# Side-chain swaps in a nanobody against a Rhodoplanes Fido domain protein

The target is a Fido domain-containing protein from Rhodoplanes, possibly a single domain of it: MLDLAAIEASLRVVAHAFVRLNLSLQDLRESPDEGWIDRMMAGYAAVDDLVHRKVDLFAFGHLRDWLELNALVLCGTDAVVRADAAGHLAATEQRFYERADGGIRDIVEWHALHAHETPWRRAAGVYIRMLSTPELFVEGNHRTGTLIMSWVLAREGLPPIALTLDNAKALLDWSGVFKARSKAGLRLRLEMPWLKNRFAAVLEQSACPAFRRAGVRPGAAV

The starting binder is a nanobody (VHH) of 116 residues: EVQLVESGGGLVQAGGSLRLFCAASGFTFSRARMAWLRQAPGKRREWVALILNDGSTLYADSVKDRFTISRDNAKNTVSLQMNSLKPEDTAIYFCARTKNGRYDLWGQGTQVTVSS

The two are predicted to dock like this:
Amino acid sequence: MLDLAAIEASLRVVAHAFVRLNLSLQDLRESPDEGWIDRMMAGYAAVDDLVHRKVDLFAFGHLRDWLELNALVLCGTDAVVRADAAGHLAATEQRFYERADGGIRDIVEWHALHAHETPWRRAAGVYIRMLSTPELFVEGNHRTGTLIMSWVLAREGLPPIALTLDNAKALLDWSGVFKARSKAGLRLRLEMPWLKNRFAAVLEQSACPAFRRAGVRPGAAV
Amino acid sequence: EVQLVESGGGLVQAGGSLRLFCAASGFTFSRARMAWLRQAPGKRREWVALILNDGSTLYADSVKDRFTISRDNAKNTVSLQMNSLKPEDTAIYFCARTKNGRYDLWGQGTQVTVSS
């Protein structure tokens, strides 16, 4: 299970340091808009619930949960915001299902072929497939990808991934590497085994045991 | 000043074609995701087409294969080529910038009227 309070505290520390952090990155990033932490925390709360209910995100009936995680990182839970974004969310769903050269089918098939690998390697590979072009979603691929990796890890009893001052440069710089790759490209096909294993090591070094909470939720016995 | 200005609207016969333009200023256009939306009389605004910063495009089912969105980053313009127009395409067409699934900047709109 996820320690949501510890995750939120870490994100607030990173946000406070964002300007200095951004200057250290390989490529400058846009400043996050107001409320991005609250939207990410809605996403982590949803991941915690999925892990608790033992939902398999790769199962046929649960692929729509990926779309909900993406909607959470973009819009949060506010019904008015979601209504205003309905066209964008519909476009995202079209891209998610309708891309023969990518989309969710690519990721599900890749994961099935690599199901024997460690959770770190499976999380890394899924993330690379989400971010390499064509990206899975219209927007929010980095944020949603972090939630998906967190689900892959947390369901195996491992810490989720959230930004810290110590891991932010590595996680953000590697995401730029993956976005520069094409799923159809020869470069990614040849690099994929090495790239996946390298990023899996980064994820393992980035893991924070404090973000994982023991399996009993406060108030569950009420 | 950050703004979007649409042009190219007008009256056209059913089956005809029309090209809309949107001029953008005051922001880094090449990094923006841009959309066309429309609002028919008495109806809610609906999205029509979306173009990402990498040039990939998405369309509402009602306009797929008839409309083409494109961008020119050198001129900071988004355009919408509308072919095989139908009376139900009659609407005010808006250019918008999208960020975090929301439309945070809008043009004034341009009227398109398709007669029978």

Numbering is sequential along each chain and follows no antibody scheme. All structures and effects described here are a model's predictions, plausible but unverified by experiment.

The site on the target combines helical residues, including Leu74, Val81, the stretch from Gly87 to Arg95, and Arg143, with loop residues such as Asp33, Val138 and Glu139. The nanobody meets it with its three binding loops (CDR1, CDR2 and CDR3) and framework residue Trp47. Each round makes one swap in the running best, the most favorable design so far.

## Round 1: Leu58Phe

Leu58, in the binder's CDR2, rests against target Ala91 and is swapped for phenylalanine. Against the target, the Leu58Phe variant is predicted to perform better than the starting design, and it becomes the running best.

The ring keeps the Ala91 contact and also reaches target Arg95 and Val138. Its broad face probably covers surface that leucine leaves open.

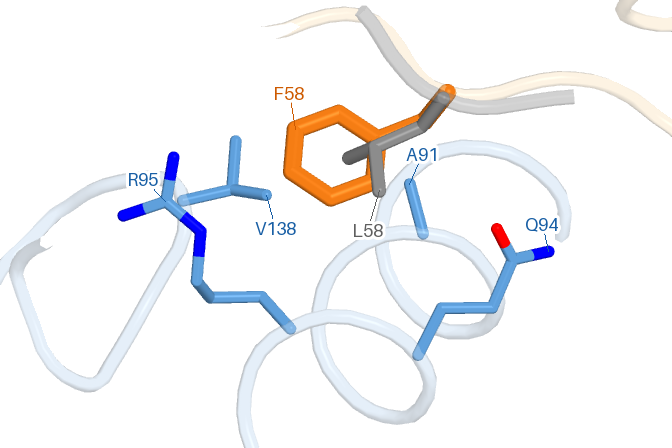
Leu58Phe beside target Ala91, Gln94, Arg95 and Val138, with the old side chain in gray, the new one in orange and target residues in blue. Each close-up shows one of several predicted models, with close polar atoms joined by dashes; the text counts only contacts that most of the models share.

## Round 2: Ser56Leu

Ser56 of CDR2 forms a hydrogen bond with target Arg95. The Ser56Leu variant's predicted affinity for the target decreases sharply, so serine stays.

Leucine only grazes Arg95. The likely cost is trading a hydroxyl for a hydrocarbon that offers the charged group no partner.

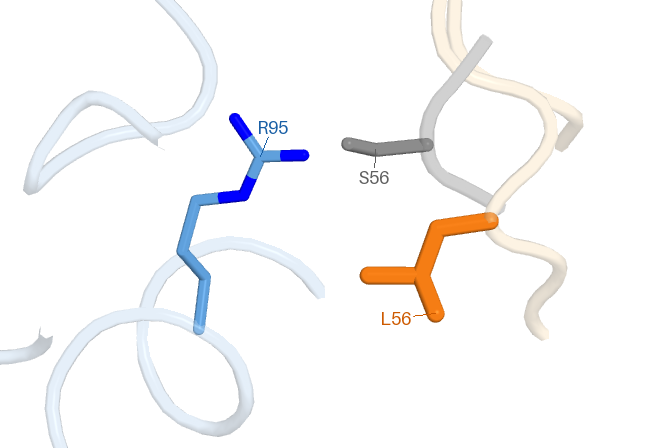
Ser56Leu beside target Arg95.

## Round 3: Arg102Glu

Arg102 of CDR3 makes a salt bridge with target Asp33 and a hydrogen bond to the backbone of target Leu74, while lying near the target's like-charged Arg39. With Arg102Glu, the modelled association seems to deteriorate greatly, and the swap is dropped.

Both bonds disappear, and glutamate sits close to Asp33. Repulsion between the acids probably adds to the loss, which a new contact between binder Lys99 and target Glu30 does not offset.

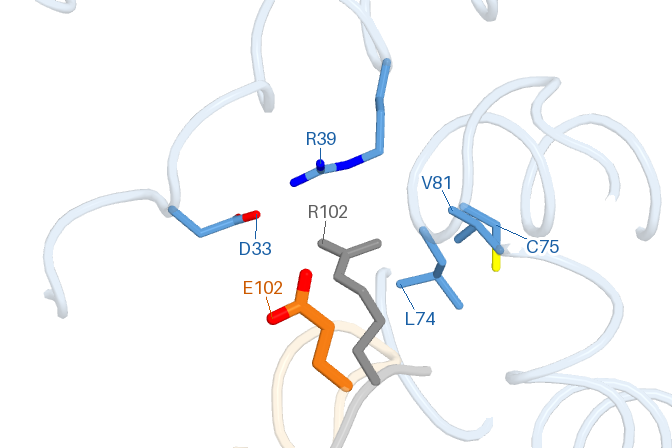
Arg102Glu among target Asp33, Arg39, Leu74 and Val81.

## Round 4: Arg102Lys

The same arginine, bonded to target Asp33 and Leu74, now becomes lysine. As a result of Arg102Lys, predicted affinity is neither clearly gained nor lost, and the running best keeps arginine.

Lysine preserves the salt bridge and remains near target Arg39, but lacks the backbone hydrogen bond. This suggests that the positive charge matters more than that bond.

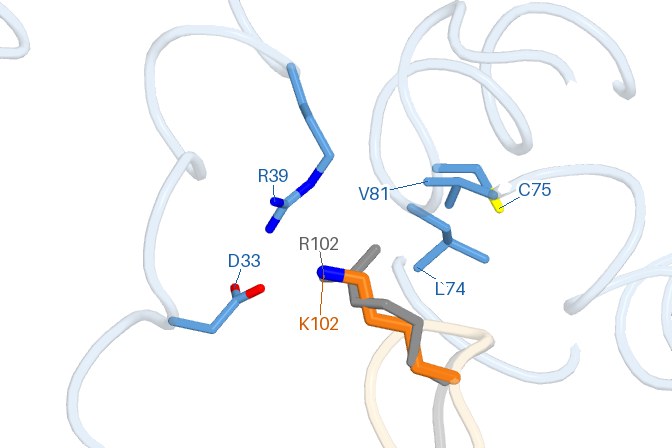
Arg102Lys among target Asp33, Arg39, Leu74 and Val81.

## Round 5: Asn100Ser

Asn100 of CDR3 hydrogen-bonds to target Asp33 and Arg143, leans on target Leu74, and bonds through its backbone to target Glu139. The predicted interface for Asn100Ser is likely worse than that of the running best, so asparagine stays.

Only the backbone bond survives. Serine is polar too, but seems too short to reach asparagine's partners.

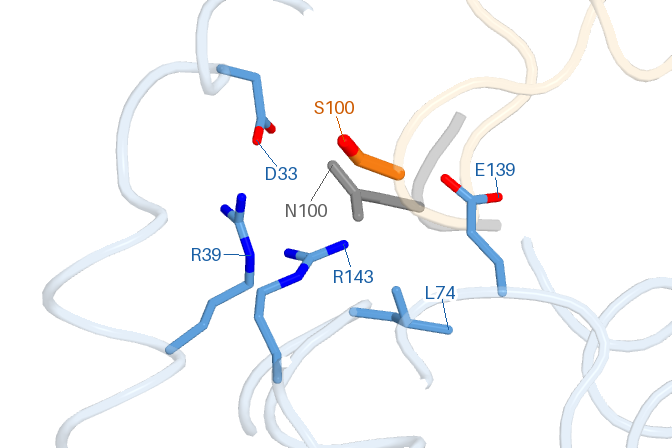
Asn100Ser with target Asp33, Leu74, Glu139 and Arg143.

## Round 6: Gly101Asp

Gly101 of CDR3 contributes a backbone hydrogen bond to target Glu139. The Gly101Asp variant is predicted to perform far worse than the running best and is set aside.

The model cannot place this variant reliably, so no contacts explain the result. One possibility is that a negative charge is poorly tolerated between target Leu74 and the acidic Glu139.

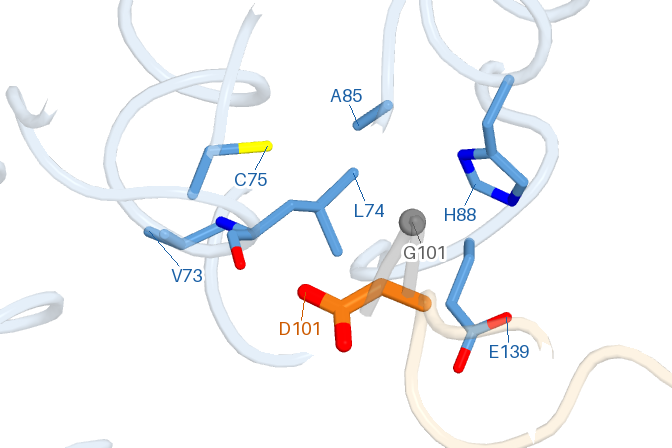
Gly101Asp with target Leu74, Cys75, His88 and Glu139.

## Round 7: Arg102Leu

Leucine replaces binder Arg102, the partner of target Asp33 and the Leu74 backbone. The Arg102Leu variant's computed affinity decreases, and arginine is retained.

Leucine makes neither bond and merely brushes target Val81. The series now suggests a preference set by charge: positive lysine holds, neutral leucine costs something, and negative glutamate costs much more.

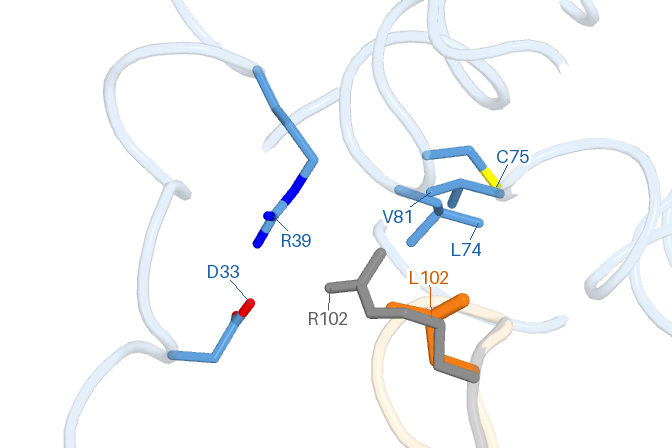
Arg102Leu among target Asp33, Arg39, Leu74 and Val81.

## Round 8: Asn100Lys

Binder Asn100, whose amide links target Asp33 and Arg143, is swapped for lysine. With Asn100Lys, the predicted association seems to weaken, leaving the running best unchanged.

Lysine keeps the backbone bond to target Glu139, lies against Asp33 and hydrogen-bonds to the backbone of target Ser31. These contacts apparently cannot replace the amide's bonds, and binder Arg102 also loses its bond to target Leu74.

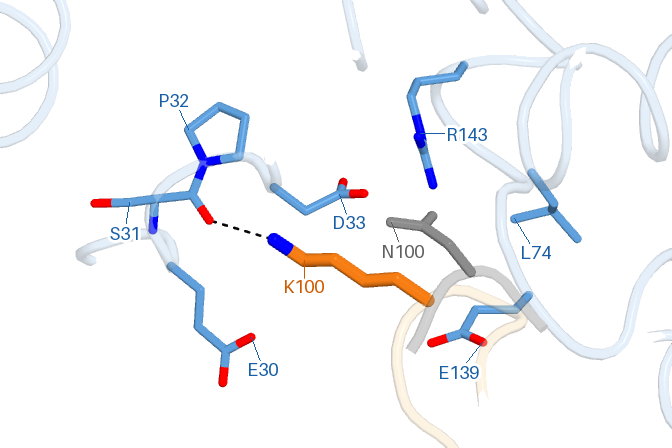
Asn100Lys with target Ser31, Asp33, Leu74, Glu139 and Arg143.

## Round 9: Leu52Glu

Leu52 of CDR2 sits against target Val138. As a result of Leu52Glu, much predicted affinity is lost, and leucine stays.

Glutamate still touches Val138 and forms a salt bridge with target Arg95, while binder Trp47 gains contact with target Ala90. However, binder Ser56 loses its hydrogen bond to Arg95. The salt bridge may simply displace a useful bond while putting a charge on a nonpolar patch.

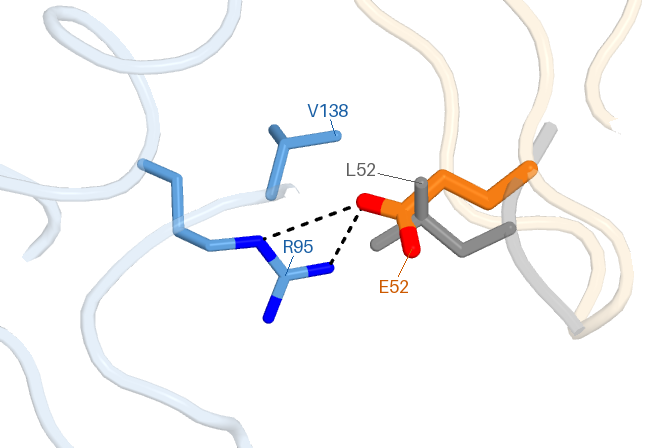
Leu52Glu beside target Arg95 and Val138.

## Round 10: Phe58Ala

Binder Phe58 covers target Ala91, Arg95 and Val138. The modelled interface for Phe58Ala is likely worse than that of the running best, so the ring is kept.

Alanine reaches only Ala91. As in round 1, the wider coverage of phenylalanine seems to be what helps.

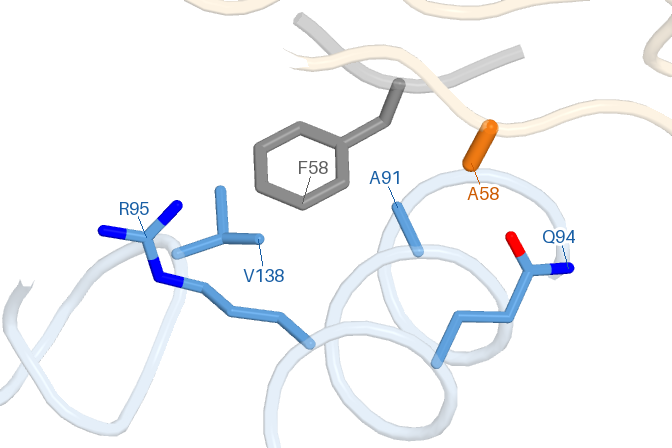
Phe58Ala beside target Ala91, Gln94, Arg95 and Val138.

## Round 11: Leu52Phe

Binder Leu52, in contact with target Val138, now becomes phenylalanine. The Leu52Phe variant is predicted to perform about on par with the running best and is not carried forward.

The ring touches Val138 and target His88, and binder Leu50 meets target Gly87. In exchange, binder Trp47, Phe58 and Tyr59 lose contacts with target Ala91, Arg95 and Gln94, respectively. Gains and losses plausibly cancel.

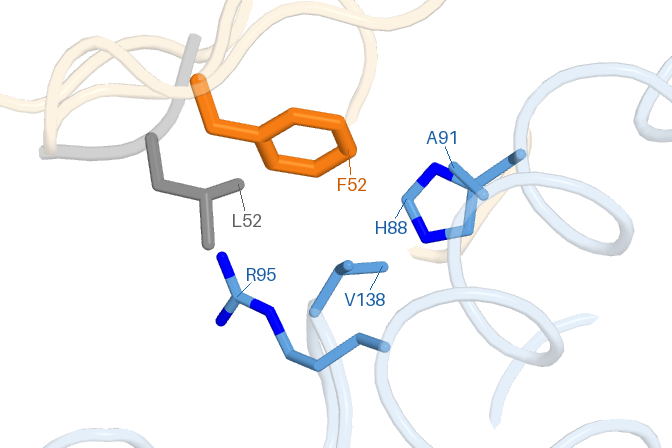
Leu52Phe with target His88, Ala91, Arg95 and Val138.

## Round 12: Arg33Asn

Arg33, in the binder's CDR1, lies against target Glu139 and forms a salt bridge with it. The Arg33Asn variant's predicted affinity is roughly maintained, and the running best stays as it is.

Asparagine hardly reaches Glu139. The salt bridge therefore seems to add little, perhaps because pairing the charges barely repays the cost of stripping away their water.

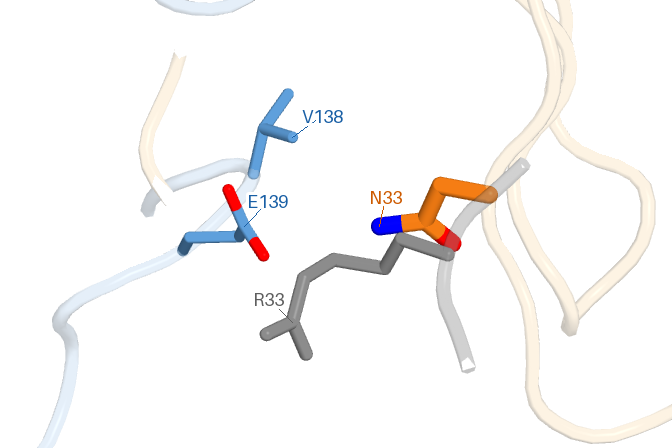
Arg33Asn beside target Val138 and Glu139.

## Round 13: Asn100Phe

Phenylalanine replaces binder Asn100, which touches target Leu74 and bonds to target Asp33, Glu139 and Arg143. With Asn100Phe, the computed association seems to deteriorate severely, and the swap is discarded.

The ring rests on Leu74 and Arg143 but makes none of the hydrogen bonds, and binder Tyr59 loses its backbone bond to target Gln94. Nonpolar bulk appears to be a poor substitute in this polar spot.

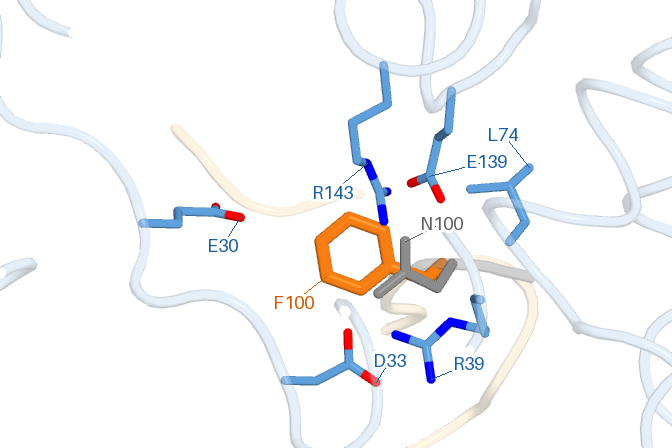
Asn100Phe with target Asp33, Leu74, Glu139 and Arg143.

## Round 14: Arg33Tyr

Binder Arg33, paired with target Glu139, is swapped for tyrosine. As a result of Arg33Tyr, predicted affinity is gained, and this variant becomes the running best.

Tyrosine lies against target Val138 and Glu139 and hydrogen-bonds to the Val138 backbone. That combination probably outweighs both the dispensable salt bridge and a hydrogen bond lost between binder Asn100 and target Asp33.

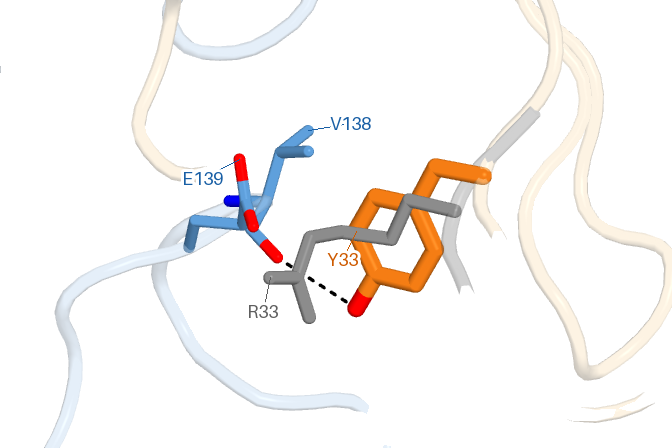
Arg33Tyr beside target Val138 and Glu139.

## Round 15: Gly101Ala

Binder Gly101 has no side chain, only its backbone bond to target Glu139. The predicted interface for Gly101Ala is likely better than that of the running best, and the swap is carried forward.

The bond persists, and the added methyl group meets target Leu74 and His88. It probably fills empty space, and alanine may also stiffen the loop.

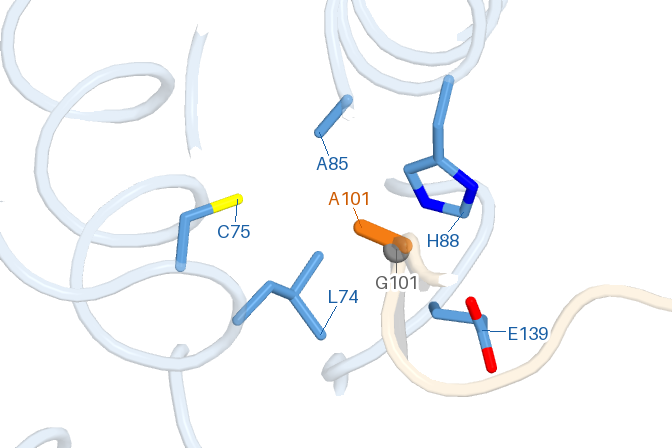
Gly101Ala with target Leu74, Cys75, His88 and Glu139.

## Round 16: Ala101Tyr

Binder Ala101 touches target Leu74 and His88 and bonds through its backbone to target Glu139. The Ala101Tyr variant is predicted to perform better than the running best and takes its place.

Tyrosine hydrogen-bonds to target Asn70 and Thr92 and nestles among these and target Leu74, Cys75, His88, Leu89, Val138 and Glu139. Its backbone bond now goes to His88, which binder Thr98 and Tyr103 also come to touch. The target seems to offer a pocket whose walls suit a ring and whose polar groups suit a hydroxyl.

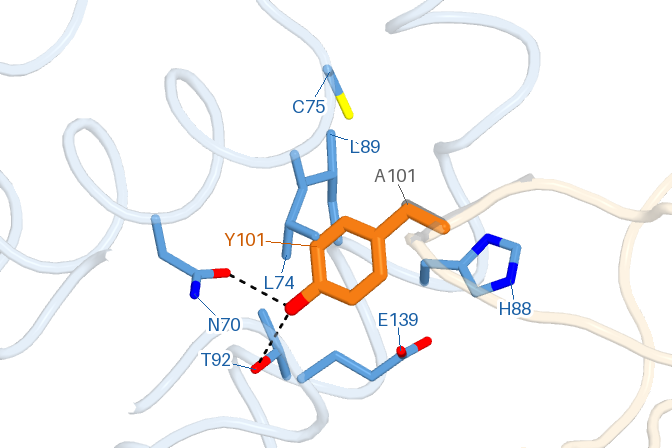
Ala101Tyr among target Asn70, Leu74, Cys75, His88, Leu89 and Thr92.

## Round 17: Tyr103Gln

Tyr103 of CDR3 rests on target His88. The Tyr103Gln variant's predicted affinity falls steeply, so tyrosine stays.

Glutamine scarcely meets His88, and binder Tyr101 loses its backbone bond to His88 and its packing against target Asn70. Binder Leu50 and Asn100 gain contacts, without making up the loss. The ring at position 103 may both cover His88 and help seat Tyr101.

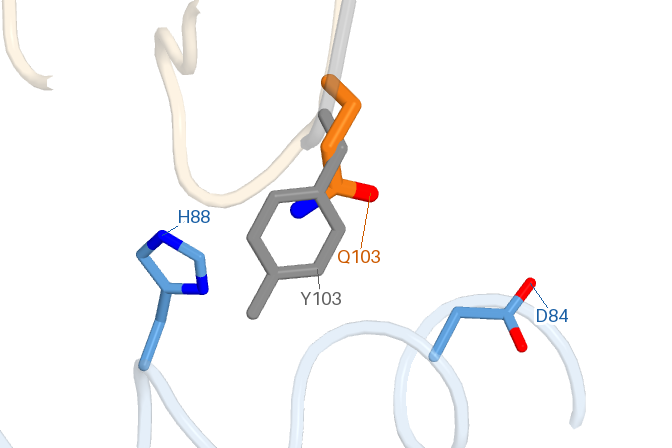
Tyr103Gln beside target Asp84 and His88.

## Round 18: Tyr101Arg

Binder Tyr101 occupies the pocket, bonded to target Asn70 and Thr92. With Tyr101Arg, the modelled association seems to deteriorate greatly, and tyrosine is kept.

Arginine touches target Leu74, Cys75, Ala85 and His88 and makes a backbone bond to target Glu139. The bonds to Asn70 and Thr92 vanish, as does that from binder Arg102 to Leu74. Together with aspartate in round 6, this suggests that the pocket disfavors charge of either sign.

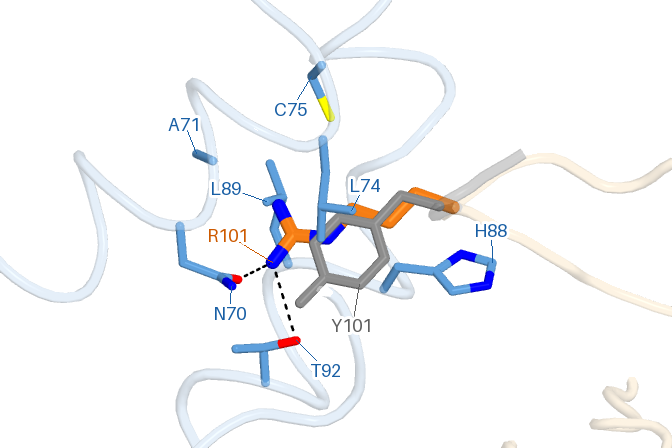
Tyr101Arg among target Asn70, Leu74, Cys75, His88, Leu89 and Thr92.

## What this target wants from a binder

The best design overall carries Arg33Tyr/Leu58Phe/Gly101Tyr and is predicted to bind far better than the start, with a confidently modelled interface.

Its sequence is: EVQLVESGGGLVQAGGSLRLFCAASGFTFSRAYMAWLRQAPGKRREWVALILNDGSTFYADSVKDRFTISRDNAKNTVSLQMNSLKPEDTAIYFCARTKNYRYDLWGQGTQVTVSS

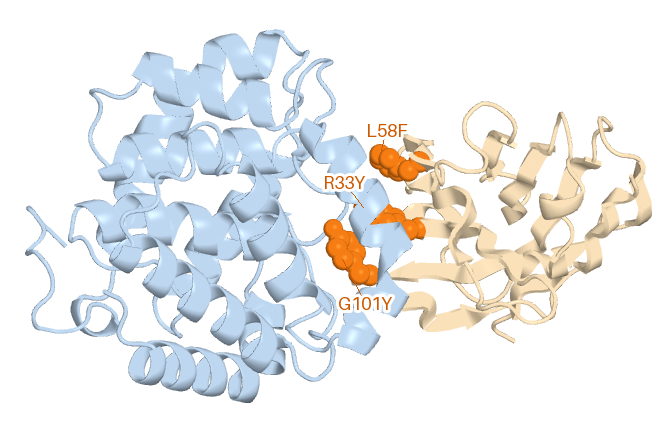
The whole final complex, with the target in pale blue, the binder in pale orange and the side chains that differ from the start as orange spheres.

In the binder's CDR3, the predictions favor tyrosine at 101, filling the pocket between target Leu74 and His88 and bonding to target Asn70 and Thr92. They favor asparagine at 100, facing target Arg143, and tyrosine at 103, against His88. Position 102 does best with a positive charge, although its salt bridge to target Asp33 is absent from the final model.

In the other loops, they favor uncharged side chains around target Val138: tyrosine at binder position 33, phenylalanine at 58, and leucine or phenylalanine at 52. Serine at 56 supplies a polar partner for target Arg95.

The predictions argue against charged residues at binder position 101, glutamate at 52 or 102, leucine at 56 or 102, and removing the rings at 58 or 103. Serine, lysine and phenylalanine all fall short at 100. Overall, they favor aromatic rings where the target has room, provided the key polar side chains remain in place.